Researcher: How does a nanobody grip a mostly helical surface where greasy side chains lie among acids and bases? Our target is an ANTAR domain-containing protein from an unclassified Mycobacterium, possibly just one domain of it.

Target: MDGDARMLDRAEGVLIALRRCTIEAAFGEIVAASKRHRIPTLRIASALVALVQGAPPDDDATAAARYEWGTLLESLPVSSERVTPS

Starting nanobody: QVKLEESGGGLVQAGGSLRLSCAASGSTSSILFIGWFRQAPGKEREFVADINLKYDYTYYADSVKGRFTIYRDNYKNTVYLQMNSLKPEDTAVYYCNADDIYSTDDYWGQGTQVTVSS

Here is the predicted structure of the unmutated complex.
Amino acid sequence: MDGDARMLDRAEGVLIALRRCTIEAAFGEIVAASKRHRIPTLRIASALVALVQGAPPDDDATAAARYEWGTLLESLPVSSERVTPS
Amino acid sequence: QVKLEESGGGLVQAGGSLRLSCAASGSTSSILFIGWFRQAPGKEREFVADINLKYDYTYYADSVKGRFTIYRDNYKNTVYLQMNSLKPEDTAVYYCNADDIYSTDDYWGQGTQVTVSS
């Protein structure tokens, strides 16, 4: 098993926590985002996880994840997410 | 790379049954969905059914719900579409389709013809 499968699991966990949805709904949402933006599922999942951690790269997958989940993430407490580039 | 091979198509009378098979080979451990689309002459390709290989949940188009069943073999990378109570409207080329975590585009089989005579 490789770390790529774990990244999808992490992204699902993020969405379950944020939306209080089922794992099937979280999985489907990530796949739908992948298809909407024509970006591989792994890259969309990785971008969501990076956004939650506050250190995303500047790429197309990050832009897509901001489009999909940016507003949702803004509702989180700032103290847990304050990561700024130095 | 993933390769998809369909089989099981043919000619059948209305009310009859067929089972389609889709065998996946190659780098199959990263596949998320395997499913079926169909395209009748002069029409757009339409979704039929798929199965999620991570959680085993299934989804069906309304036009086939209750008549078609999708399932997989636990020991093979093979997904089956059992088609019962077939109607002339089900006549189409049926394509196996898969999505994985790495690719931008889906994988497609070559298609198998299903013809339902009245």
């Amino acid at each position: 098993m490789d770390g790529d499968a774990r990244m999808l699991d992490r992204a699902e966990g993020v969405l379950i926590a944020l939306r209080r949805c089922t794992i099937e709904a979280a999985f489907g949402e990530i796949v739908a985002a992948s298809k909407r933006h024509r970006i591989p599922t792994l890259r969309i999942a990785s971008a969501l996880v990076a956004l939650v951690q506050g250190a995303p790269p500047d790429d197309d997958a990050t832009a897509a994840a901001r489009y999909e989940w940016g507003t949702l993430l803004e509702s989180l407490p700032v103290s847990s997410e304050r990561v700024t580039p130095s | 790379q993933v390769k998809l091979e369909e089989s099981g198509g043919g000619l059948v009378q209305a009310g009859g049954s067929l089972r389609l098979s889709c065998a996946a080979s190659g780098s199959t451990s990263s596949i998320l969905f395997i499913g079926w689309f169909r395209q009748a002459p002069g029409k757009e390709r339409e979704f039929v059914a798929d199965i999620n290989l991570k959680y085993d949940y299934t989804y069906y188009a309304d036009s086939v719900k209750g008549r078609f069943t999708i399932y997989r073999d636990n020991y093979k990378n093979t997904v089956y579409l059992q088609m019962n109570s077939l109607k002339p409207e089900d006549t189409a080329v049926y394509y196996c389709n898969a999505d994985d975590i790495y690719s931008t585009d889906d994988y497609w089989g070559q298609g198998t013809q299903v013809t339902v005579s009245s």

Modeller: It has to cover the nonpolar patches without stranding charges away from water. All structures and binding changes here are predicted, not measured. Numbering runs sequentially along each chain, with no antibody scheme. Each trial makes replacements in the template, the best binder so far.

Researcher: Take Y to T at position 57, where the CDR2 tyrosine rests against target E24. Claim: this variant is a better binder than the template. Agree or disagree?

Modeller: Disagree; it's predicted to be about equal. Threonine still meets E24, and binder Y55 now joins it, so the ring seems dispensable.

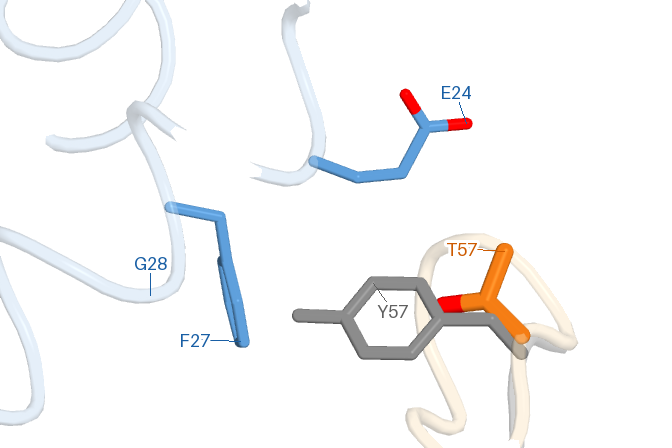
Y to T at position 57 near target E24, F27 and G28, with the old side chain gray, the new orange and target residues blue. Only one of the repeated predictions is pictured each time, with dashes for its possible hydrogen bonds; the text counts only contacts that most of the models share.

Researcher: Pair Y to T at position 57 with S to T at position 103, a CDR3 serine grazing target P40. Does this variant show enhanced affinity?

Modeller: No, predicted affinity is comparable. The E24 contacts match the previous trial, and binder T103 only grazes P40, so its extra methyl probably buries little.

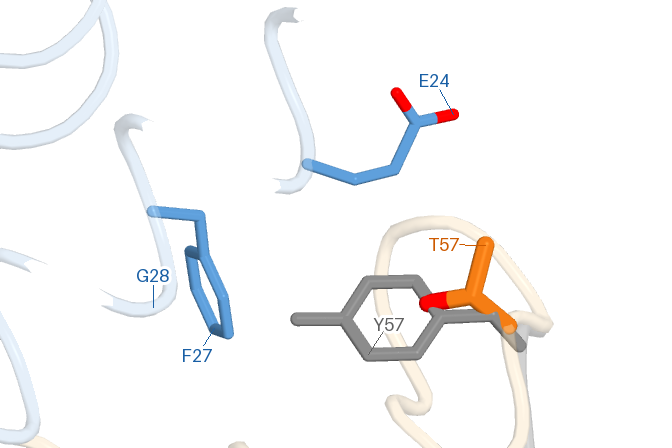
Y to T at position 57, with target E24, F27 and G28.

Researcher: Binder N52 in CDR2 lies against target F27. Could N to F at position 52 weaken the interaction?

Modeller: Yes, the prediction is weaker binding. Phenylalanine still touches F27 but finds no new partner. A second ring may be too bulky for this space.

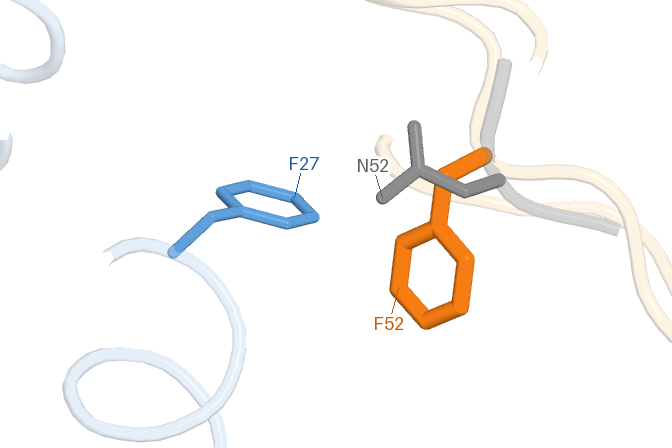
N to F at position 52, with target F27.

Researcher: Binder Y102 in CDR3 hydrogen-bonds to target D4 and leans on both D4 and L42. Claim: Y to L at position 102 gives a better binder. Agree or disagree?

Modeller: Disagree; it's predicted to bind far worse. No reliable pose emerges, so new contacts can't be read. Leucine lacks both the ring and the hydroxyl that suits an aspartate, which may explain the loss.

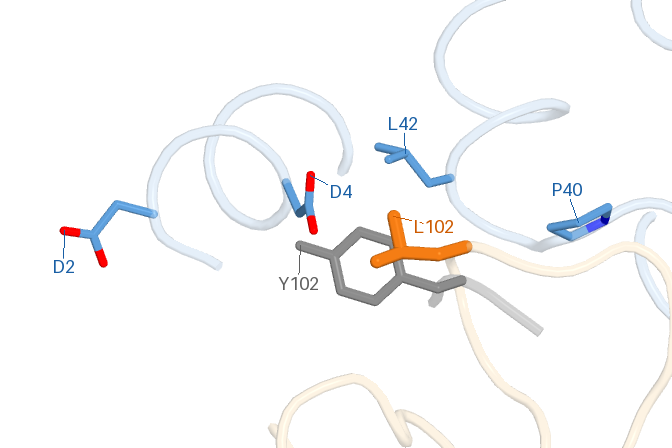
Y to L at position 102, with target D2, D4, P40 and L42.

Researcher: Consider F to I at position 33 with T to V at position 104. The CDR1 phenylalanine contacts target F27 and V31, and the CDR3 threonine contacts target R38. Is affinity enhanced?

Modeller: Yes, it's predicted to be enhanced, and this becomes the template. Isoleucine keeps both partners, while valine spreads across target R38, I39 and P40. Binder Y59 also gains contact and a hydrogen bond with target E24. Trading a hydroxyl for a methyl plausibly suits that largely nonpolar loop, but neither replacement can take the credit alone.

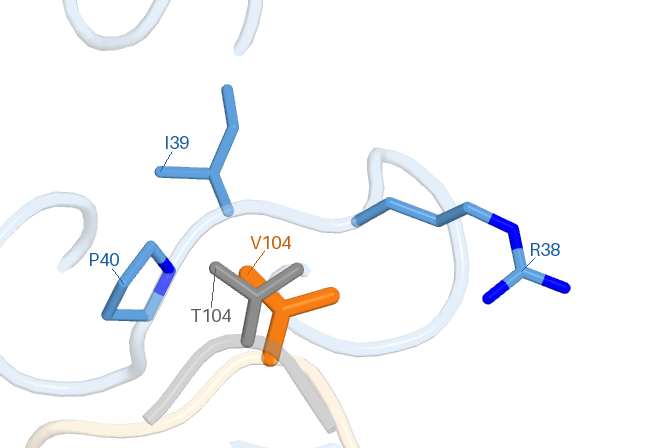
T to V at position 104, with target R38, I39 and P40.

Researcher: Binder S103 only skims target P40. Could S to M at position 103 weaken the interaction?

Modeller: Unlikely; predicted binding stays similar. Methionine also just skims P40, and binder Y59 loses its hold on target E24. The longer side chain apparently finds nothing to fill.

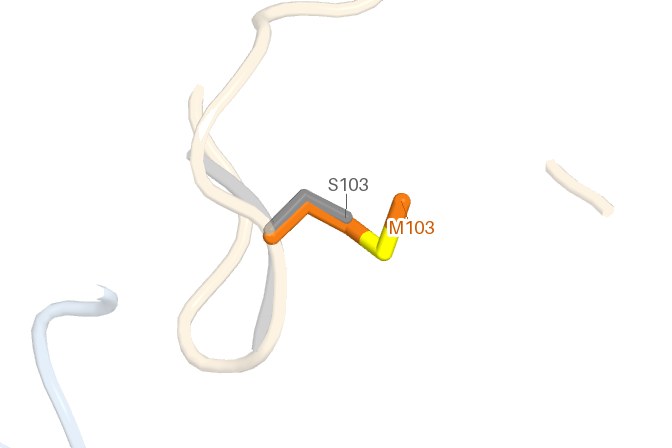
S to M at position 103, with no target residue close enough to draw.

Researcher: Take Y to D at position 55 with Y to F at position 57. Binder Y55 hydrogen-bonds to target E12 and lies against E12, I23 and F27; binder Y57 meets target E24. Claim: this binds better. Agree or disagree?

Modeller: Disagree; predicted binding is far worse, with no dependable pose. I suspect the aspartate, which would remove nonpolar cover and put negative charge near target E12, although the pair doesn't isolate it.

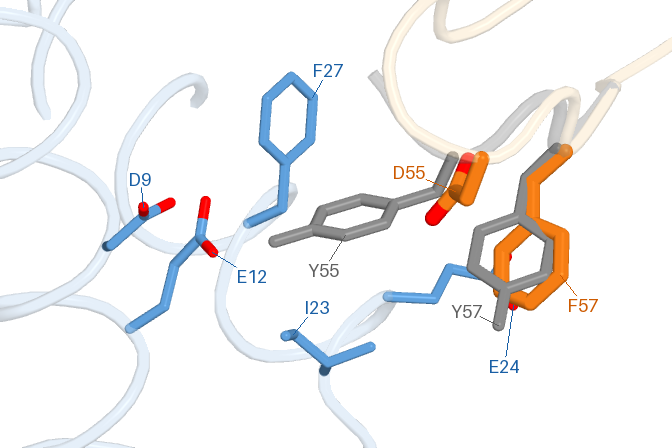
Y to D at position 55 and Y to F at position 57, laid onto the template's pose, with target D9, E12, I23, E24 and F27.

Researcher: Now Y to L at position 55, the tyrosine facing target E12, I23 and F27, with D to N at position 106, which salt-bridges target K35. Does that enhance affinity?

Modeller: No, it's computed to be comparable. Leucine retains only I23, and binder K54 leaves F27. Asparagine hydrogen-bonds to K35, which also gains a backbone hydrogen bond with binder V104. Those bonds may offset the losses; in this combination, at least, position 55 can do without tyrosine.

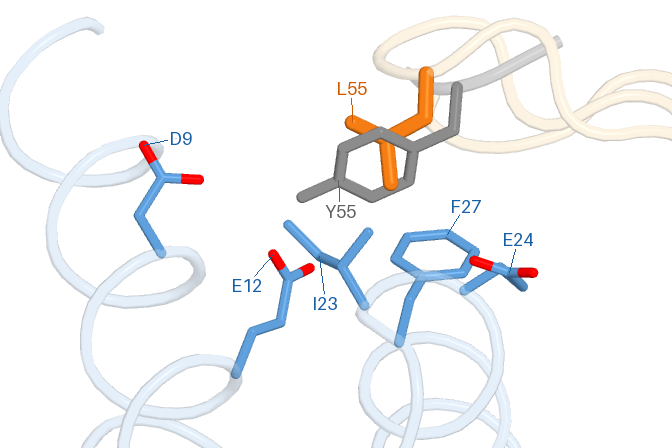
Y to L at position 55, with target D9, E12, I23, E24 and F27.

Researcher: Binder Y102 engages target D4 and L42, and S103 brushes target P40. Could Y to R at position 102 with S to N at position 103 weaken the interaction?

Modeller: Yes, it's predicted to weaken it. Arginine salt-bridges D4, which binder I101 now touches too, but gives up L42. Asparagine still only brushes P40, and binder Y59 releases target E24. Charge pairing seems a poor substitute for the ring's packing, though the asparagine could contribute.

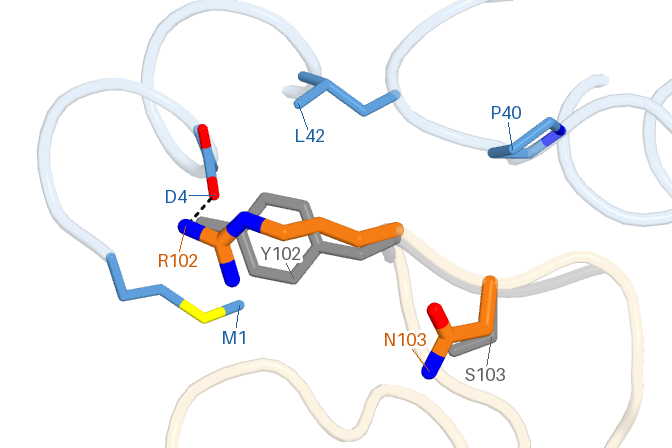
Y to R at position 102 and S to N at position 103, with target M1, D4, P40 and L42.

Researcher: Take D to G at position 56, which has no stable target contact, and D to Q at position 99, which salt-bridges target K35. Claim: this binds better. Agree or disagree?

Modeller: Agree, it's predicted to bind better and becomes the template. Glycine makes no lasting contact, glutamine lies against K35 without the salt bridge, and binder K54 slips off target F27. The contacts don't explain the gain. Less negative charge or a more relaxed CDR2 might, but the two replacements aren't separated.

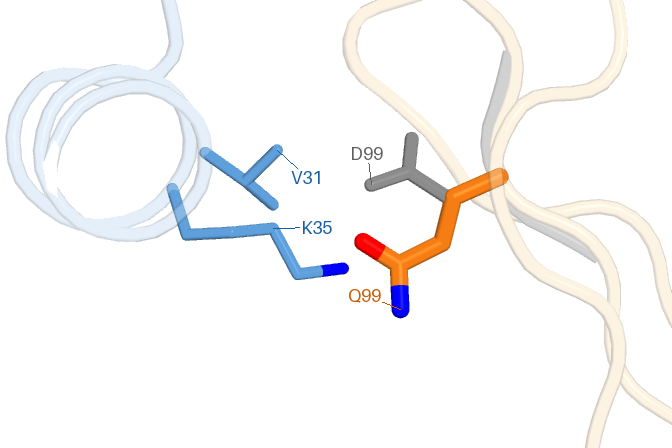
D to Q at position 99, with target V31 and K35.

Researcher: What about S to P at position 29 with Y to S at position 59? The CDR1 serine has no consistent target partner, while the tyrosine touches and hydrogen-bonds to target E24. Is affinity enhanced?

Modeller: No, the prediction is comparable. Neither new residue holds on to the target. The E24 hydrogen bond seems to be worth little, perhaps because water serves that glutamate equally well.

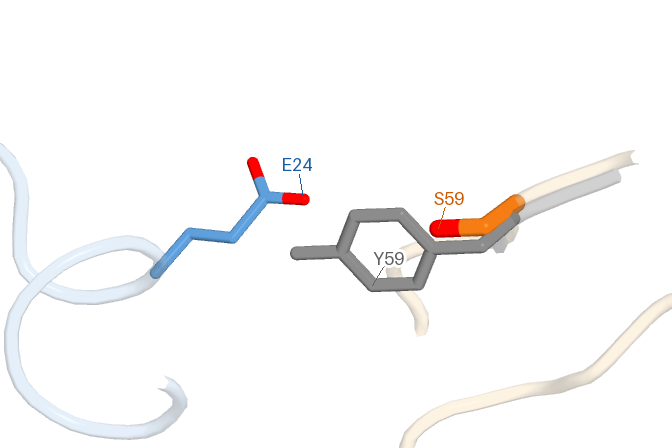
Y to S at position 59, with target E24.

Researcher: Could Y to V at position 102, replacing the ring against target D4 and L42, weaken the interaction?

Modeller: Yes, it likely weakens it in the prediction. Valine only grazes target D4, P40 and L42 and cannot make the hydroxyl's hydrogen bond, although binder I101 picks up D4. Tyrosine seems to offer reach, packing and a donor together, as leucine, arginine and valine do not.

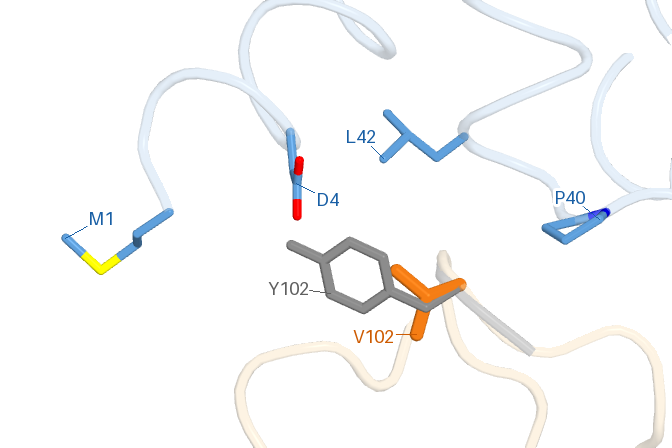
Y to V at position 102, with target M1, D4, P40 and L42.

Researcher: Binder Y57 still rests on target E24. Claim: Y to K at position 57 makes a better binder. Agree or disagree?

Modeller: Disagree; it's modelled as about equal. Lysine hardly reaches E24 and forms no salt bridge. Binder Y55 adds contact with E24, and binder K54 returns to target F27, possibly compensating. An opposite charge nearby doesn't guarantee a pair.

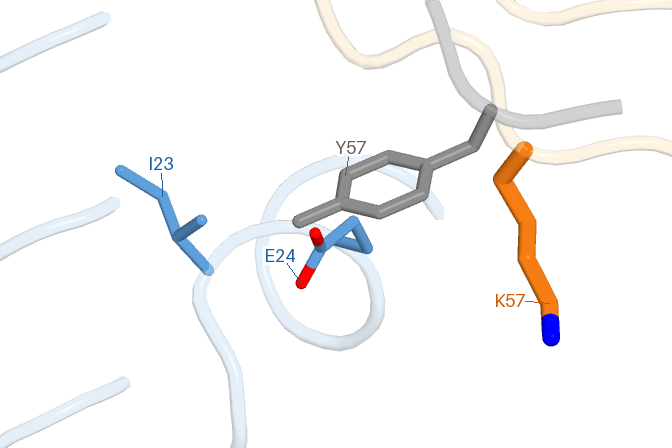
Y to K at position 57, with target I23 and E24.

Researcher: Binder K54 salt-bridges target D9 and E12, and binder D105 salt-bridges target R38. Does K to R at position 54 with D to N at position 105 enhance affinity?

Modeller: No, predicted affinity is comparable. Arginine merely brushes target A5 and D9, while asparagine hydrogen-bonds to R38. These salt bridges may yield little net benefit, since pairing charges means taking water away from them.

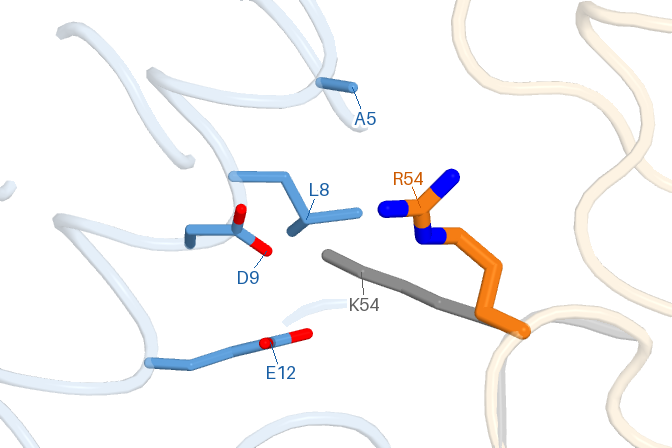
K to R at position 54, with target A5, L8, D9 and E12.

Researcher: Binder L32 in CDR1 nestles against target L8, F27 and T41. Could L to F at position 32 weaken the interaction?

Modeller: Yes, predicted binding is far weaker. Phenylalanine keeps F27 and T41 and reaches target V31, but loses L8. Binder I101 also loses contact with L8 and T41, including its backbone hydrogen bond to T41. The larger ring probably pushes CDR3 out of place.

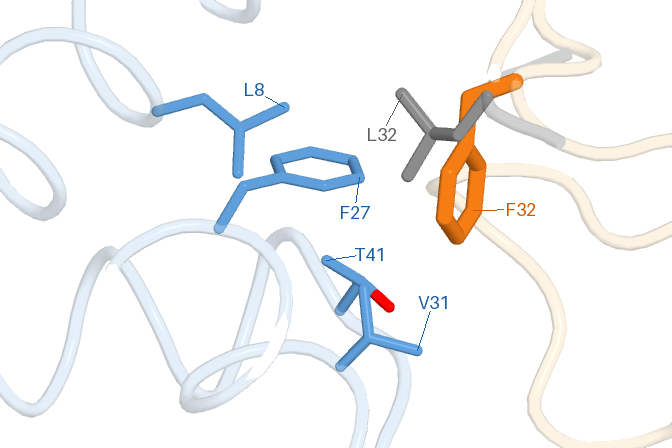
L to F at position 32, with target L8, F27, V31 and T41.

Researcher: Take Y to S at position 57, against target E24, with D to T at position 100, which skims target T41. Claim: this binds better. Agree or disagree?

Modeller: Disagree; predicted binding is about equal. Serine only skims E24, binder Y55 again moves in on it, and threonine remains marginal at T41. Both positions appear peripheral.

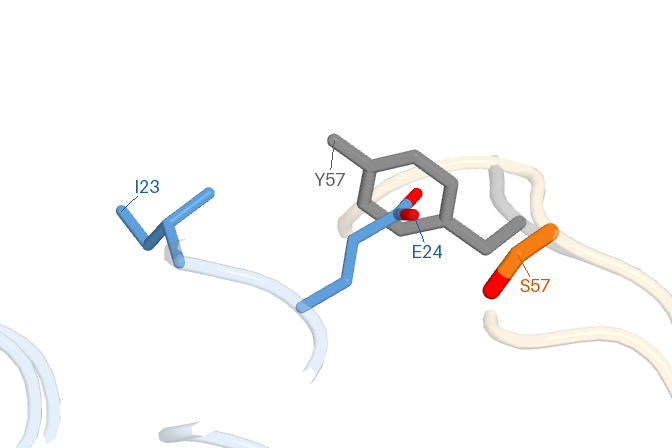
Y to S at position 57, with target I23 and E24.

Researcher: Binder N52 still sits against target F27. Does N to V at position 52 enhance affinity?

Modeller: Yes, predicted affinity is enhanced, and the replacement is kept. Valine meets the same F27. A compact nonpolar side chain probably suits that ring better than an amide does, without the bulk of the phenylalanine tried on the starting design.

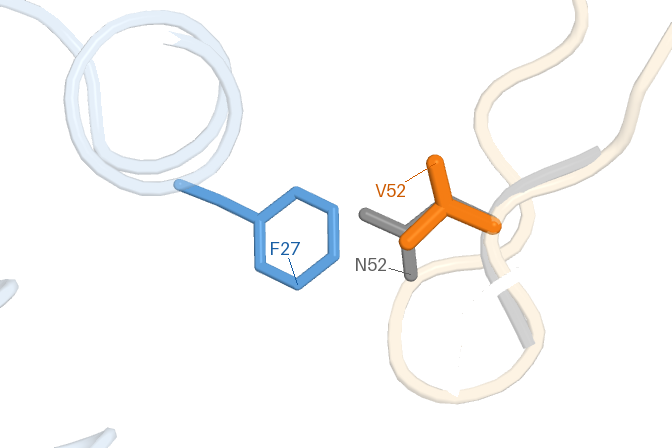
N to V at position 52, with target F27.

Researcher: Which design comes out best overall?

Modeller: That one, predicted to bind far better than the start, with a confidently modelled interface. It carries F to I at position 33, N to V at position 52, D to G at position 56, D to Q at position 99 and T to V at position 104.

Final nanobody: QVKLEESGGGLVQAGGSLRLSCAASGSTSSILIIGWFRQAPGKEREFVADIVLKYGYTYYADSVKGRFTIYRDNYKNTVYLQMNSLKPEDTAVYYCNAQDIYSVDDYWGQGTQVTVSS

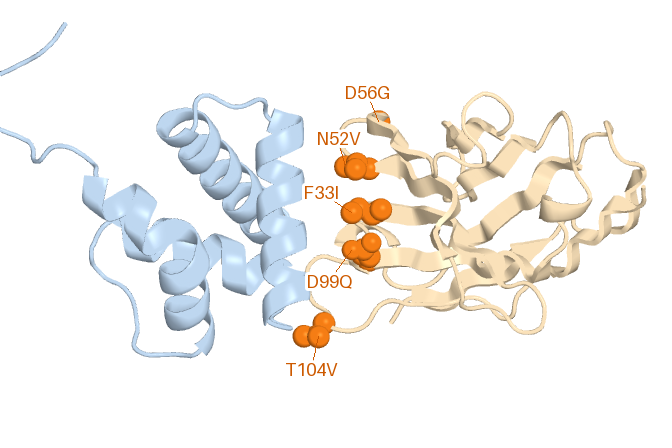
The final complex, with the target pale blue, the binder pale orange and side chains that differ from the start as orange spheres.

Researcher: So what does this target want from a binder?

Modeller: The predictions favor fitted aliphatic side chains around target F27: leucine at binder position 32, valine at 52 and, with less direct evidence, isoleucine at 33. In CDR3 they favor tyrosine at 102 for target D4 and L42. The best design also has I101 pairing its backbone with target T41 and L42, and V104 covering target R38 to P40, though neither is tested alone.

Binder position 55 appears to suit tyrosine or leucine against target I23. Positions 57, 59 and 103 look tolerant, and the salt bridges seem negotiable. The predictions argue against phenylalanine at 32 or 52, giving up the tyrosine at 102 and, tentatively, an acid at 55 beside target E12.